Designing a nanobody against the methyltransferase UbiE

Our target is UbiE, a C-methyltransferase of ubiquinone and menaquinone biosynthesis, from Clostridiaceae: MNNLSNKKIYKKWSKIYDKFFGSSIFNNQRKLEIDLLTLNPEDKVLFIGIGTGEDFKFLPKGVQVTGIDITEEMLEVARKKADTLNLENANILNMDAMNLSFQDKEFDYVILNLILSVVPDGNKCLKEAYRVLKPNGKVAIFDKFAGEEQKKSVVKALLNKLTTSLGTDINRKFSQIAKGINLKVVEERKSIFRGMYKIMILEKAN

Our starting binder is a nanobody of 113 residues: EVQLVESGGGVVQPGGSLRLSCVASRITVSKRYMAWYRQTPGNQRDWLATIYTSGSTSYADSVKGRFTVSRDNAKNTVYLQMNSLRPEDTALYYCRDLNYGYWGQGTLVTVSS

The two are predicted to dock like this:
Amino acid sequence: MNNLSNKKIYKKWSKIYDKFFGSSIFNNQRKLEIDLLTLNPEDKVLFIGIGTGEDFKFLPKGVQVTGIDITEEMLEVARKKADTLNLENANILNMDAMNLSFQDKEFDYVILNLILSVVPDGNKCLKEAYRVLKPNGKVAIFDKFAGEEQKKSVVKALLNKLTTSLGTDINRKFSQIAKGINLKVVEERKSIFRGMYKIMILEKAN
Amino acid sequence: EVQLVESGGGVVQPGGSLRLSCVASRITVSKRYMAWYRQTPGNQRDWLATIYTSGSTSYADSVKGRFTVSRDNAKNTVYLQMNSLRPEDTALYYCRDLNYGYWGQGTLVTVSS
């Protein structure tokens, strides 16, 4: 199914995606998230669902970056951004977030920004993040989730209609995504849209 | 158009060996992360092994120690050496360019007595 007209449609989507999720509001949160990790040179970092690569500009020098997405048209944009930023060690791969082609315990950090709300199976995606994470590594998540204790609201329903047209889903509960996964949240911060978006830092539970 | 063509599949007895080949056109395998996958009916494709641009390799636990990925840059070919084959290794085997997501058409391996 990879013909020329399909490539033009996916390129249009990548430009729209970049304008919305590349806004200064979202980018400030990406920067805050990455700053919380205190990355060091030579750290091995995996980005799951890099989209058009908006996270790359916040990385400190010397980090070994691997980024994956399934959408080749978004990866085309991400590769151009990586080239523009002179990222020395960036590896940009076409890969399914729910079936990673990496060994167990390979990465110091695994970052899932704006991906758990869109993948078909968020639990499977997070299980893979757990699997490839080193025992002392950290997972970082910037995404939107339904409140665990909050009732449904009309405001959230209206926001979901807006964000779903852009390919995201605000009704997913993180507790369901993380079911059966031995990760513990070690830091959580409310983010944009009155805490609909969250930044979470997680570690493998003892 | 990029093409990845697998060959070397066939029928082998348990404990036997096979070497699969993946010949690439319009890409240079030494400049790509090249990987092998397999698929049984009704299941997703499972990752087996990757050879990186550096020449280093990685393996899924299920095949570590039995399978070896390698390449011949002059022939633009990636190999999967499969030893100590088991009936559960019966599958359709695929070569993949991980950088751009290209797939081969697959080659069938059957391990049966």

The site covers target strand residues N91 to N94, the loop residues that follow as far as E106, and nearby helix residues including E76 and R79. All structures here are modeled, so every effect on binding is a prediction rather than a measurement. Numbering runs sequentially along each chain, not by an antibody scheme, and mutations are always in the binder.

At the start, the binder's CDR3 loop hydrogen-bonds to target N94 through R96 and the backbone of L98. In CDR1, Y33 lies against target N91 and L93, while CDR2 reaches target Q103. The framework joins in: its Y37 hydrogen-bonds to target S101, and its W47 covers target S101 to Q103. Each step begins from the best design so far and is compared with it.

We begin with T57→D in CDR2, where the threonine only grazes target Q103. The design ranks about the same. The aspartate makes no lasting contact, which suggests that this side chain matters little to the interface. We keep the starting design.

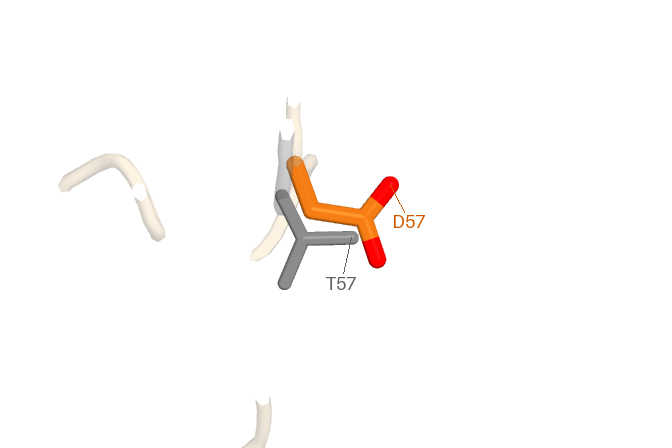
T57→D, with no target residue near enough to draw; close-ups show old side chains in gray, new ones in orange and target residues in blue. Here and below, any dashes link polar atoms that lie close in one sampled model; a bond that most other predictions lack is treated as absent in the text.

Step two combines Y52→V, S58→E, Y100→L and G101→S. Binder S58 rests on target Q103 and Y100 on target R79, while Y52 and G101 brush target E106 and N94, respectively. Computed binding goes down sharply. The variant cannot be placed reliably on the target, so we have no new contacts to read and cannot blame any one mutation.

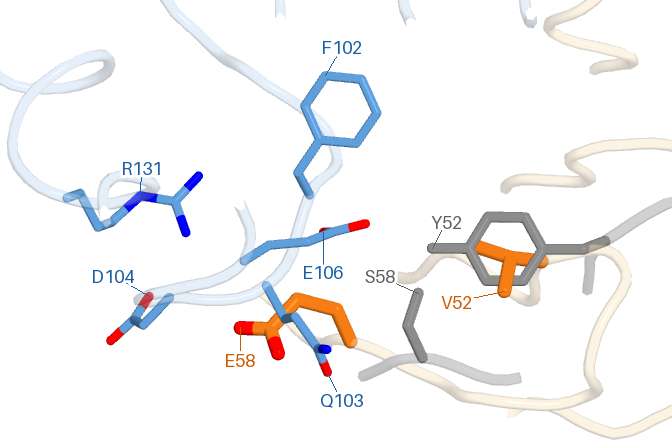
S58→E and Y52→V, with target F102, Q103, D104, E106 and R131.

Step three is S58→A alone, removing the hydroxyl from the serine that rests on target Q103. This design ranks higher. Alanine keeps that contact, and its neighbors gain: binder T50 and Y52 hydrogen-bond to the target backbone at S101 and Q103, respectively, and Y52 settles against target E106. Binder Q44 loses a bond to target K124, and W47 leaves target Q103. A small nonpolar residue may let CDR2 sit more snugly against the target loop. We carry A58 forward.

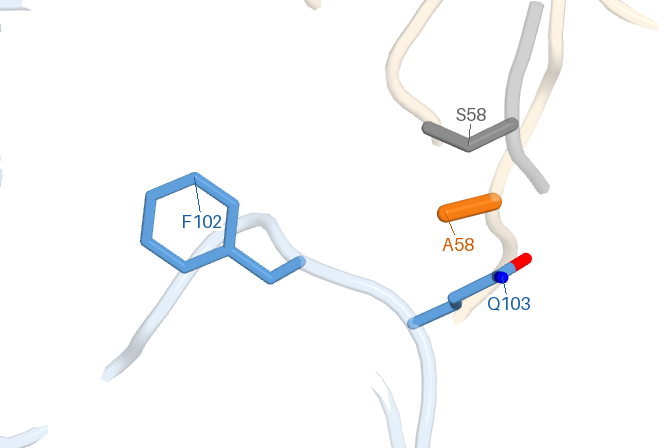
S58→A, with target F102 and Q103.

Next comes T50→D, at the threonine that bonds to the backbone of target S101. The variant ranks far lower, with no dependable placement. A carboxylate may be costly here, because it must shed water to sit so close to the target backbone.

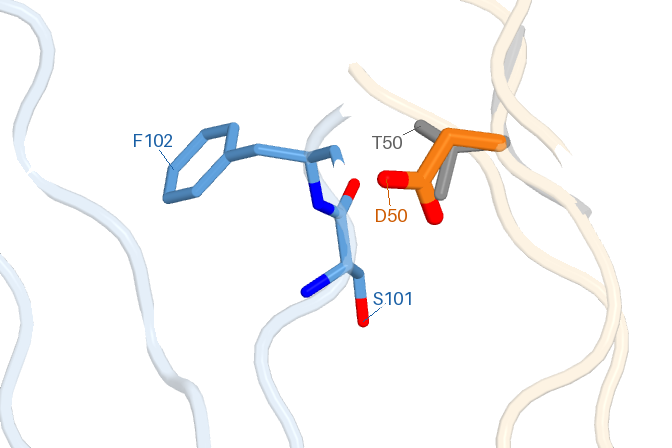
T50→D, laid onto the earlier pose, with target S101 and F102.

Step five is L98→R, in the part of CDR3 that pairs backbone to backbone with target N94. Computed binding drops steeply, and no clear binding arrangement emerges. Arginine has the same backbone groups to offer, so its long, charged side chain is the likely difficulty.

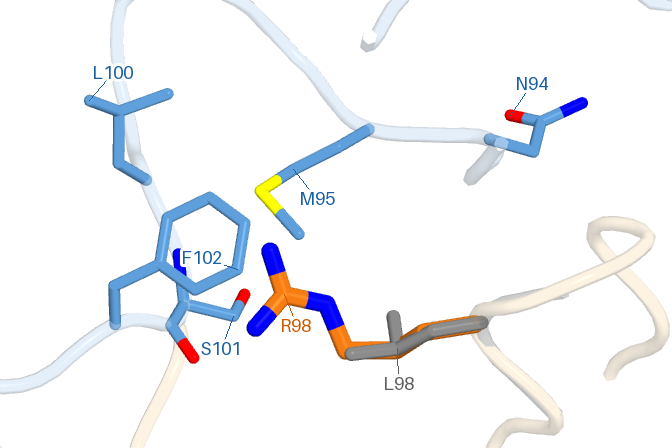
L98→R, laid onto the earlier pose, with target N94, M95 and L100 to F102.

Step six brings together Y33→L, Y52→W, R96→K and Y100→V. On the target, the first of the old residues touches N91 and L93, the second Q103 and E106, the third N94 and the fourth R79. The result ranks far worse, and its position on the target is uncertain. With all three CDRs altered, we cannot separate the effects.

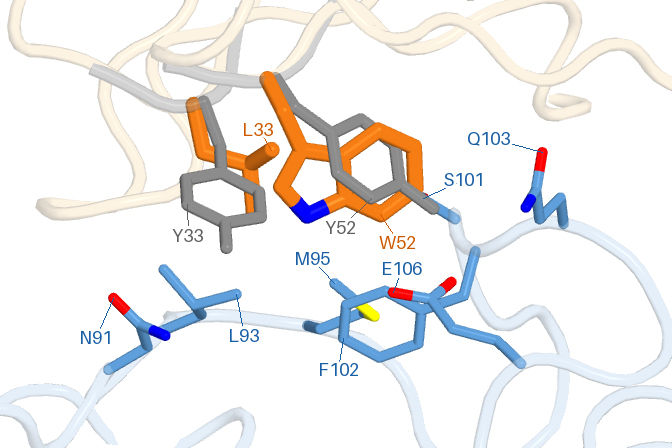
Y52→W and Y33→L, laid onto the earlier pose, with target residues including N91, L93, Q103 and E106.

In step seven we have Y52→F and A58→S. The tyrosine hydrogen-bonds to target E106 and the backbone of Q103, and the alanine leans on that same glutamine. Computed binding goes down a long way. The serine adds a bond to target Q103, but phenylalanine hardly reaches target E106, and binder T50 loses its bond to target S101. Removing the tyrosine hydroxyl is a plausible cause, though this step also reverses the helpful S58→A.

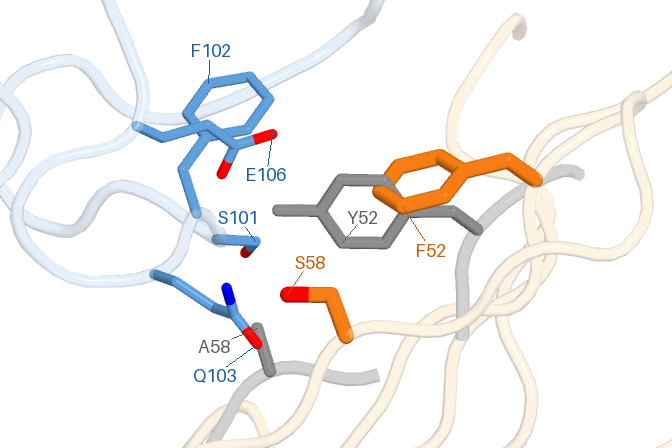
Y52→F and A58→S, with target S101, F102, Q103 and E106.

Step eight puts Y52→F with A58→G, L98→G and Y100→W. The old CDR2 residues engage target Q103 and E106, and the old CDR3 residues meet target N94 and R79. It ranks far lower and finds no convincing fit. The glycines might loosen both loops, but nothing here isolates their effect.

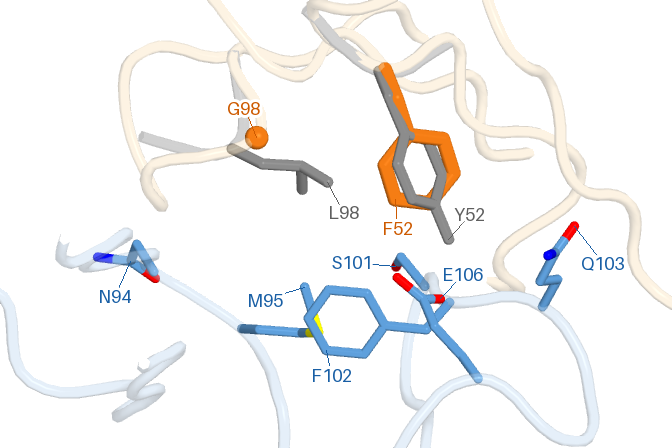
Y52→F and L98→G, laid onto the earlier pose, with target residues including N94, M95, Q103 and E106.

Step nine makes Y33→M, A58→Q, R96→T and L98→K. Binder Y33 covers target N91 and L93, A58 meets target Q103, and both R96 and L98 bond to target N94. Computed binding falls heavily, leaving no trustworthy model of the complex. Lysine at 98 recalls the arginine of step five, although any of these mutations could contribute.

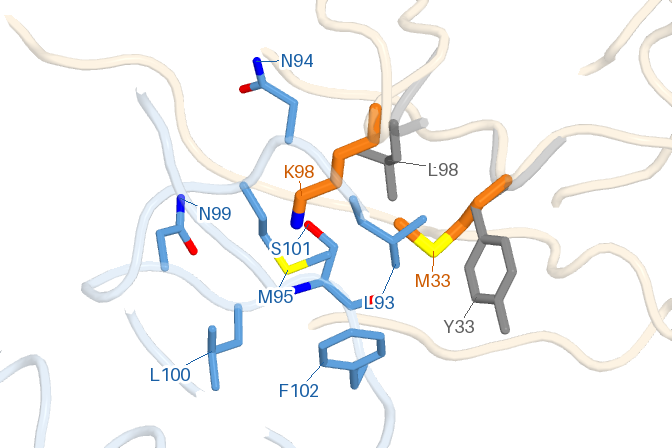
L98→K and Y33→M, laid onto the earlier pose, with target residues including L93, N94, M95 and S101.

Step ten pairs Y33→F with Y52→R. The first tyrosine lies over target N91 and L93, and the second bonds to target Q103 and E106. The pair ranks better. Phenylalanine keeps the packing on the strand, so the ring seems sufficient there, and arginine forms a salt bridge with target E106. Binder W47 regains target Q103, while T50 gives up its bond to target S101. Either mutation could be responsible for the gain, and we carry both forward.

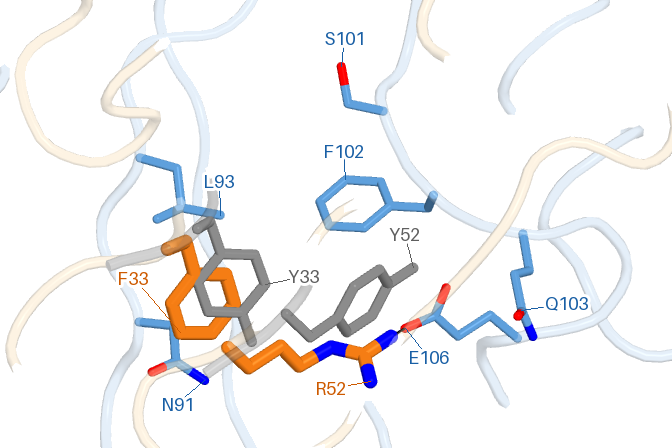
Y33→F and Y52→R, with target N91, L93, S101 to Q103 and E106.

Now consider T50→R, at a threonine that currently just skims target S101. The design ranks far worse and has no well-defined position on the target. Both charges have now fared badly at 50, suggesting that this spot suits a small, neutral side chain.

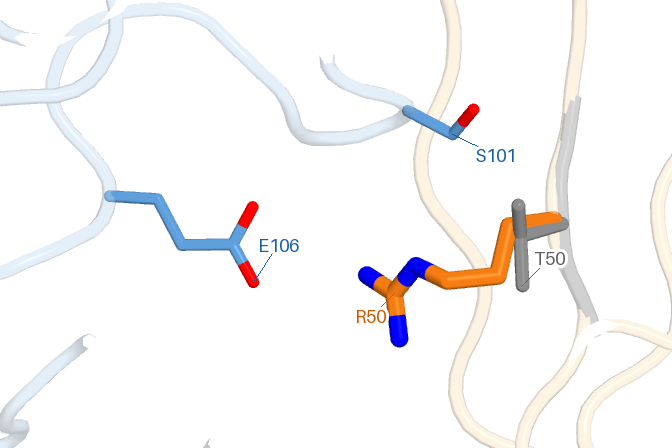
T50→R, laid onto the earlier pose, with target S101 and E106.

Step twelve makes R52→Y, T53→P, T57→P and Y100→R. Beforehand, binder R52 pairs with target E106, T53 has no stable partner, T57 grazes target Q103, and Y100 lies against target R79. Computed binding goes up.

The restored tyrosine nestles against target F102 and E106 and hydrogen-bonds to E106 and the Q103 backbone. Binder T50 recovers its bond to target S101, while binder W47 and Y59 lose contacts with target Q103. The new R100 forms a salt bridge with target E76, which may outweigh its closeness to the positive target R79. The prolines have little or no contact, though they might stiffen CDR2. We cannot divide the credit, and all four mutations enter the best design so far.

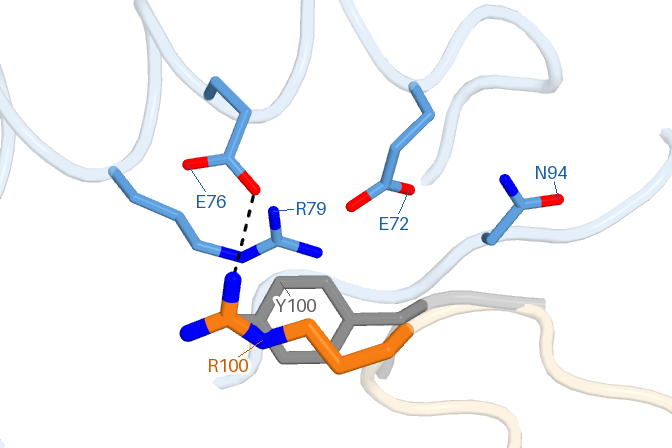
Y100→R, with target E72, E76, R79 and N94.

Step thirteen is L98→Y, at the leucine whose backbone pairs with target N94. It ranks much lower. Yet the tyrosine keeps that pairing, presses against target L93, M95 and S101, and hydrogen-bonds to the serine. Elsewhere, binder P57 gains a backbone bond to target Q103, and binder R45 loses one to target N99. These contacts do not readily explain so large a loss. Perhaps the bulky ring strains the surrounding fit.

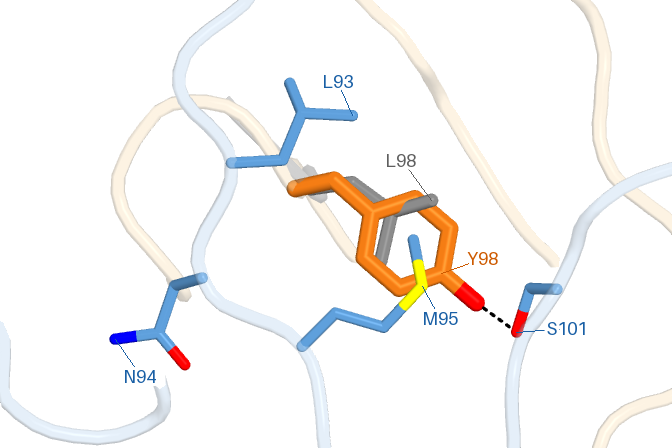
L98→Y, with target L93, N94, M95 and S101.

Step fourteen joins T50→N and A58→E, replacing the threonine bonded to target S101 and the alanine beside target Q103. Computed binding is far lower, and the binder cannot be placed with any certainty. Both side chains grow, so crowding is possible, as is repulsion between the glutamate and the target's acidic D104 or E106.

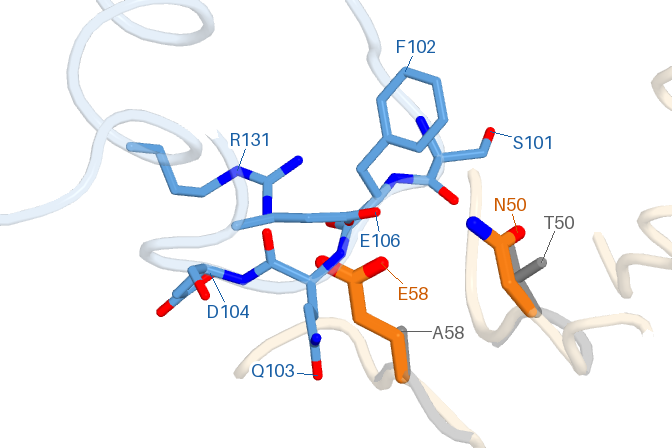
A58→E and T50→N, laid onto the earlier pose, with target S101 to D104, E106 and R131.

In step fifteen the mutations are Y52→R and G101→V. The tyrosine engages target F102, Q103 and E106, while the glycine lightly brushes target N94. This variant ranks worse. Arginine again makes a salt bridge with target E106, and valine contacts target E72 and N94. Binder W47 and Y59 regain target Q103 and L98 reaches target M95, but T50 loses its bond to target S101 and binder N99 slips off target L93. Since R52 was part of a gain in step ten, we should hesitate to blame it alone.

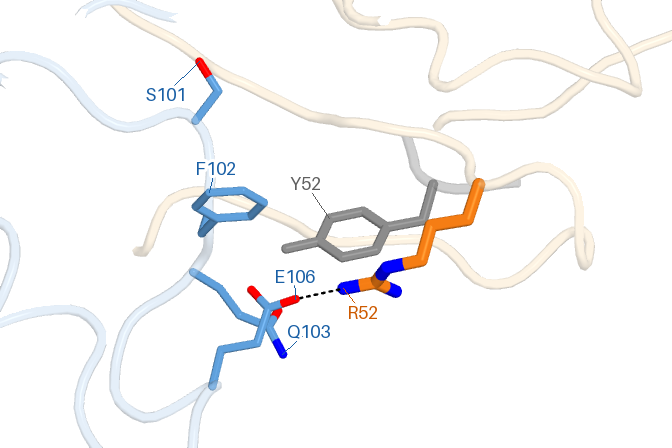
Y52→R, with target S101, F102, Q103 and E106.

Step sixteen tries L98→Q, again at the backbone partner of target N94. Computed binding is essentially unchanged. Glutamine preserves the pairing and hydrogen-bonds to target S101, while binder Y37 loses its own bond to that serine, so this may be an even trade. Leucine stays.

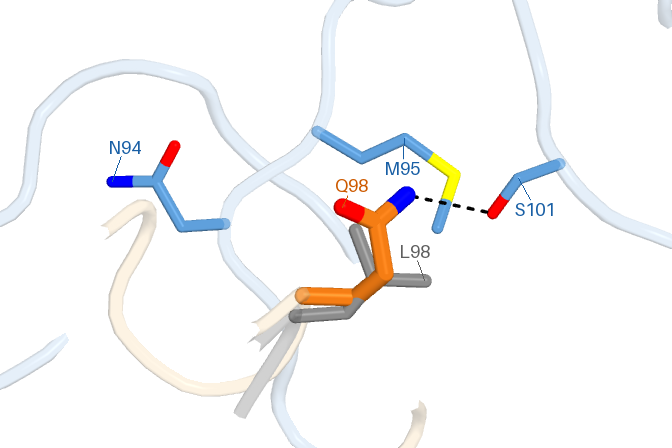
L98→Q, with target N94, M95 and S101.

Step seventeen combines T50→S, Y52→T, L98→A and R100→E. In that order, the old residues engage the target at S101, at F102, Q103 and E106, at N94, and at E76. The design ranks far lower. Serine and alanine preserve their predecessors' hydrogen bonds, but T52 has no lasting contact, and E100 loses the salt bridge and only brushes target E72 and N94. Binder F33 also trades target N91 for F102. The missing ring at 52 and the negative charge near the target's helix glutamates are likely contributors, though neither is tested alone.

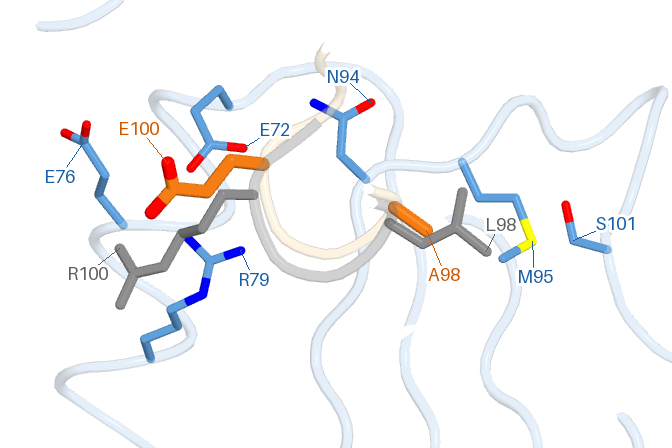
R100→E and L98→A, with target E72, E76, R79, N94, M95 and S101.

Step eighteen makes F33→Y, Y52→R, A58→S and R100→Y. Binder F33 lies on target N91 and L93, Y52 and A58 meet the target loop around Q103, and R100 pairs with target E76. Computed binding goes down markedly. Y33 adds a hydrogen bond to target N91, R52 pairs with target E106, and S58 still touches target Q103. However, Y100 exchanges the salt bridge for contact with target R79, and binder T50 and N99 lose their holds on target S101 and L93. Three of these mutations undo changes from earlier gains, so the loss may be cumulative.

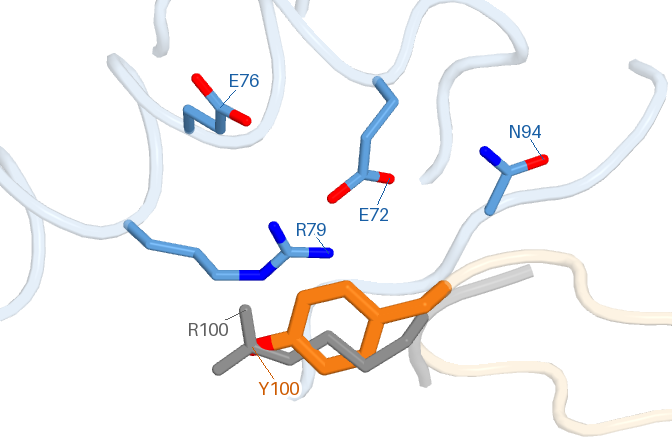
R100→Y, with target E72, E76, R79 and N94.

The best design overall is therefore the one from step twelve, carrying Y33→F, T53→P, T57→P, S58→A and Y100→R. It ranks far better than the start, and its interface is predicted with confidence.

Here is its sequence: EVQLVESGGGVVQPGGSLRLSCVASRITVSKRFMAWYRQTPGNQRDWLATIYPSGSPAYADSVKGRFTVSRDNAKNTVYLQMNSLRPEDTALYYCRDLNRGYWGQGTLVTVSS

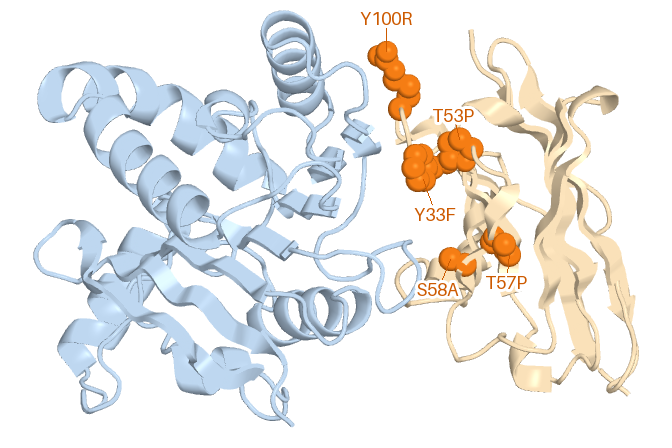
The final complex, with the target in pale blue, the binder in pale orange and side chains that differ from the start as orange spheres.

So what does this target want from a binder? Along the strand, the predictions favor an aromatic ring at binder position 33 over target N91 and L93, with binder R96 and the backbone at 98 bonded to target N94. The side chain at 98 does best when neutral and of medium size, as leucine or glutamine. At the helix, the favored design offers R100 to target E76, although that arginine's contribution, like that of the prolines, is never isolated.

Along the target loop, the predictions favor a small hydroxyl-bearing residue at binder position 50, tyrosine at 52 to meet target F102, Q103 and E106, and alanine at 58, the only mutation to improve the ranking by itself. Arginine at 52 can pair with target E106, but designs carrying it have mixed results. The binder's framework residues Y37, R45 and W47 complete this surface and remain untested.

The predictions argue against either charge at binder position 50 and against arginine or tyrosine at 98. Less directly, from combined mutations, they discourage larger side chains at 58, loss of polar contacts at 52, and a negative charge at 100. As tyrosine at 98 shows, a side chain can touch more of this target and still lower computed binding.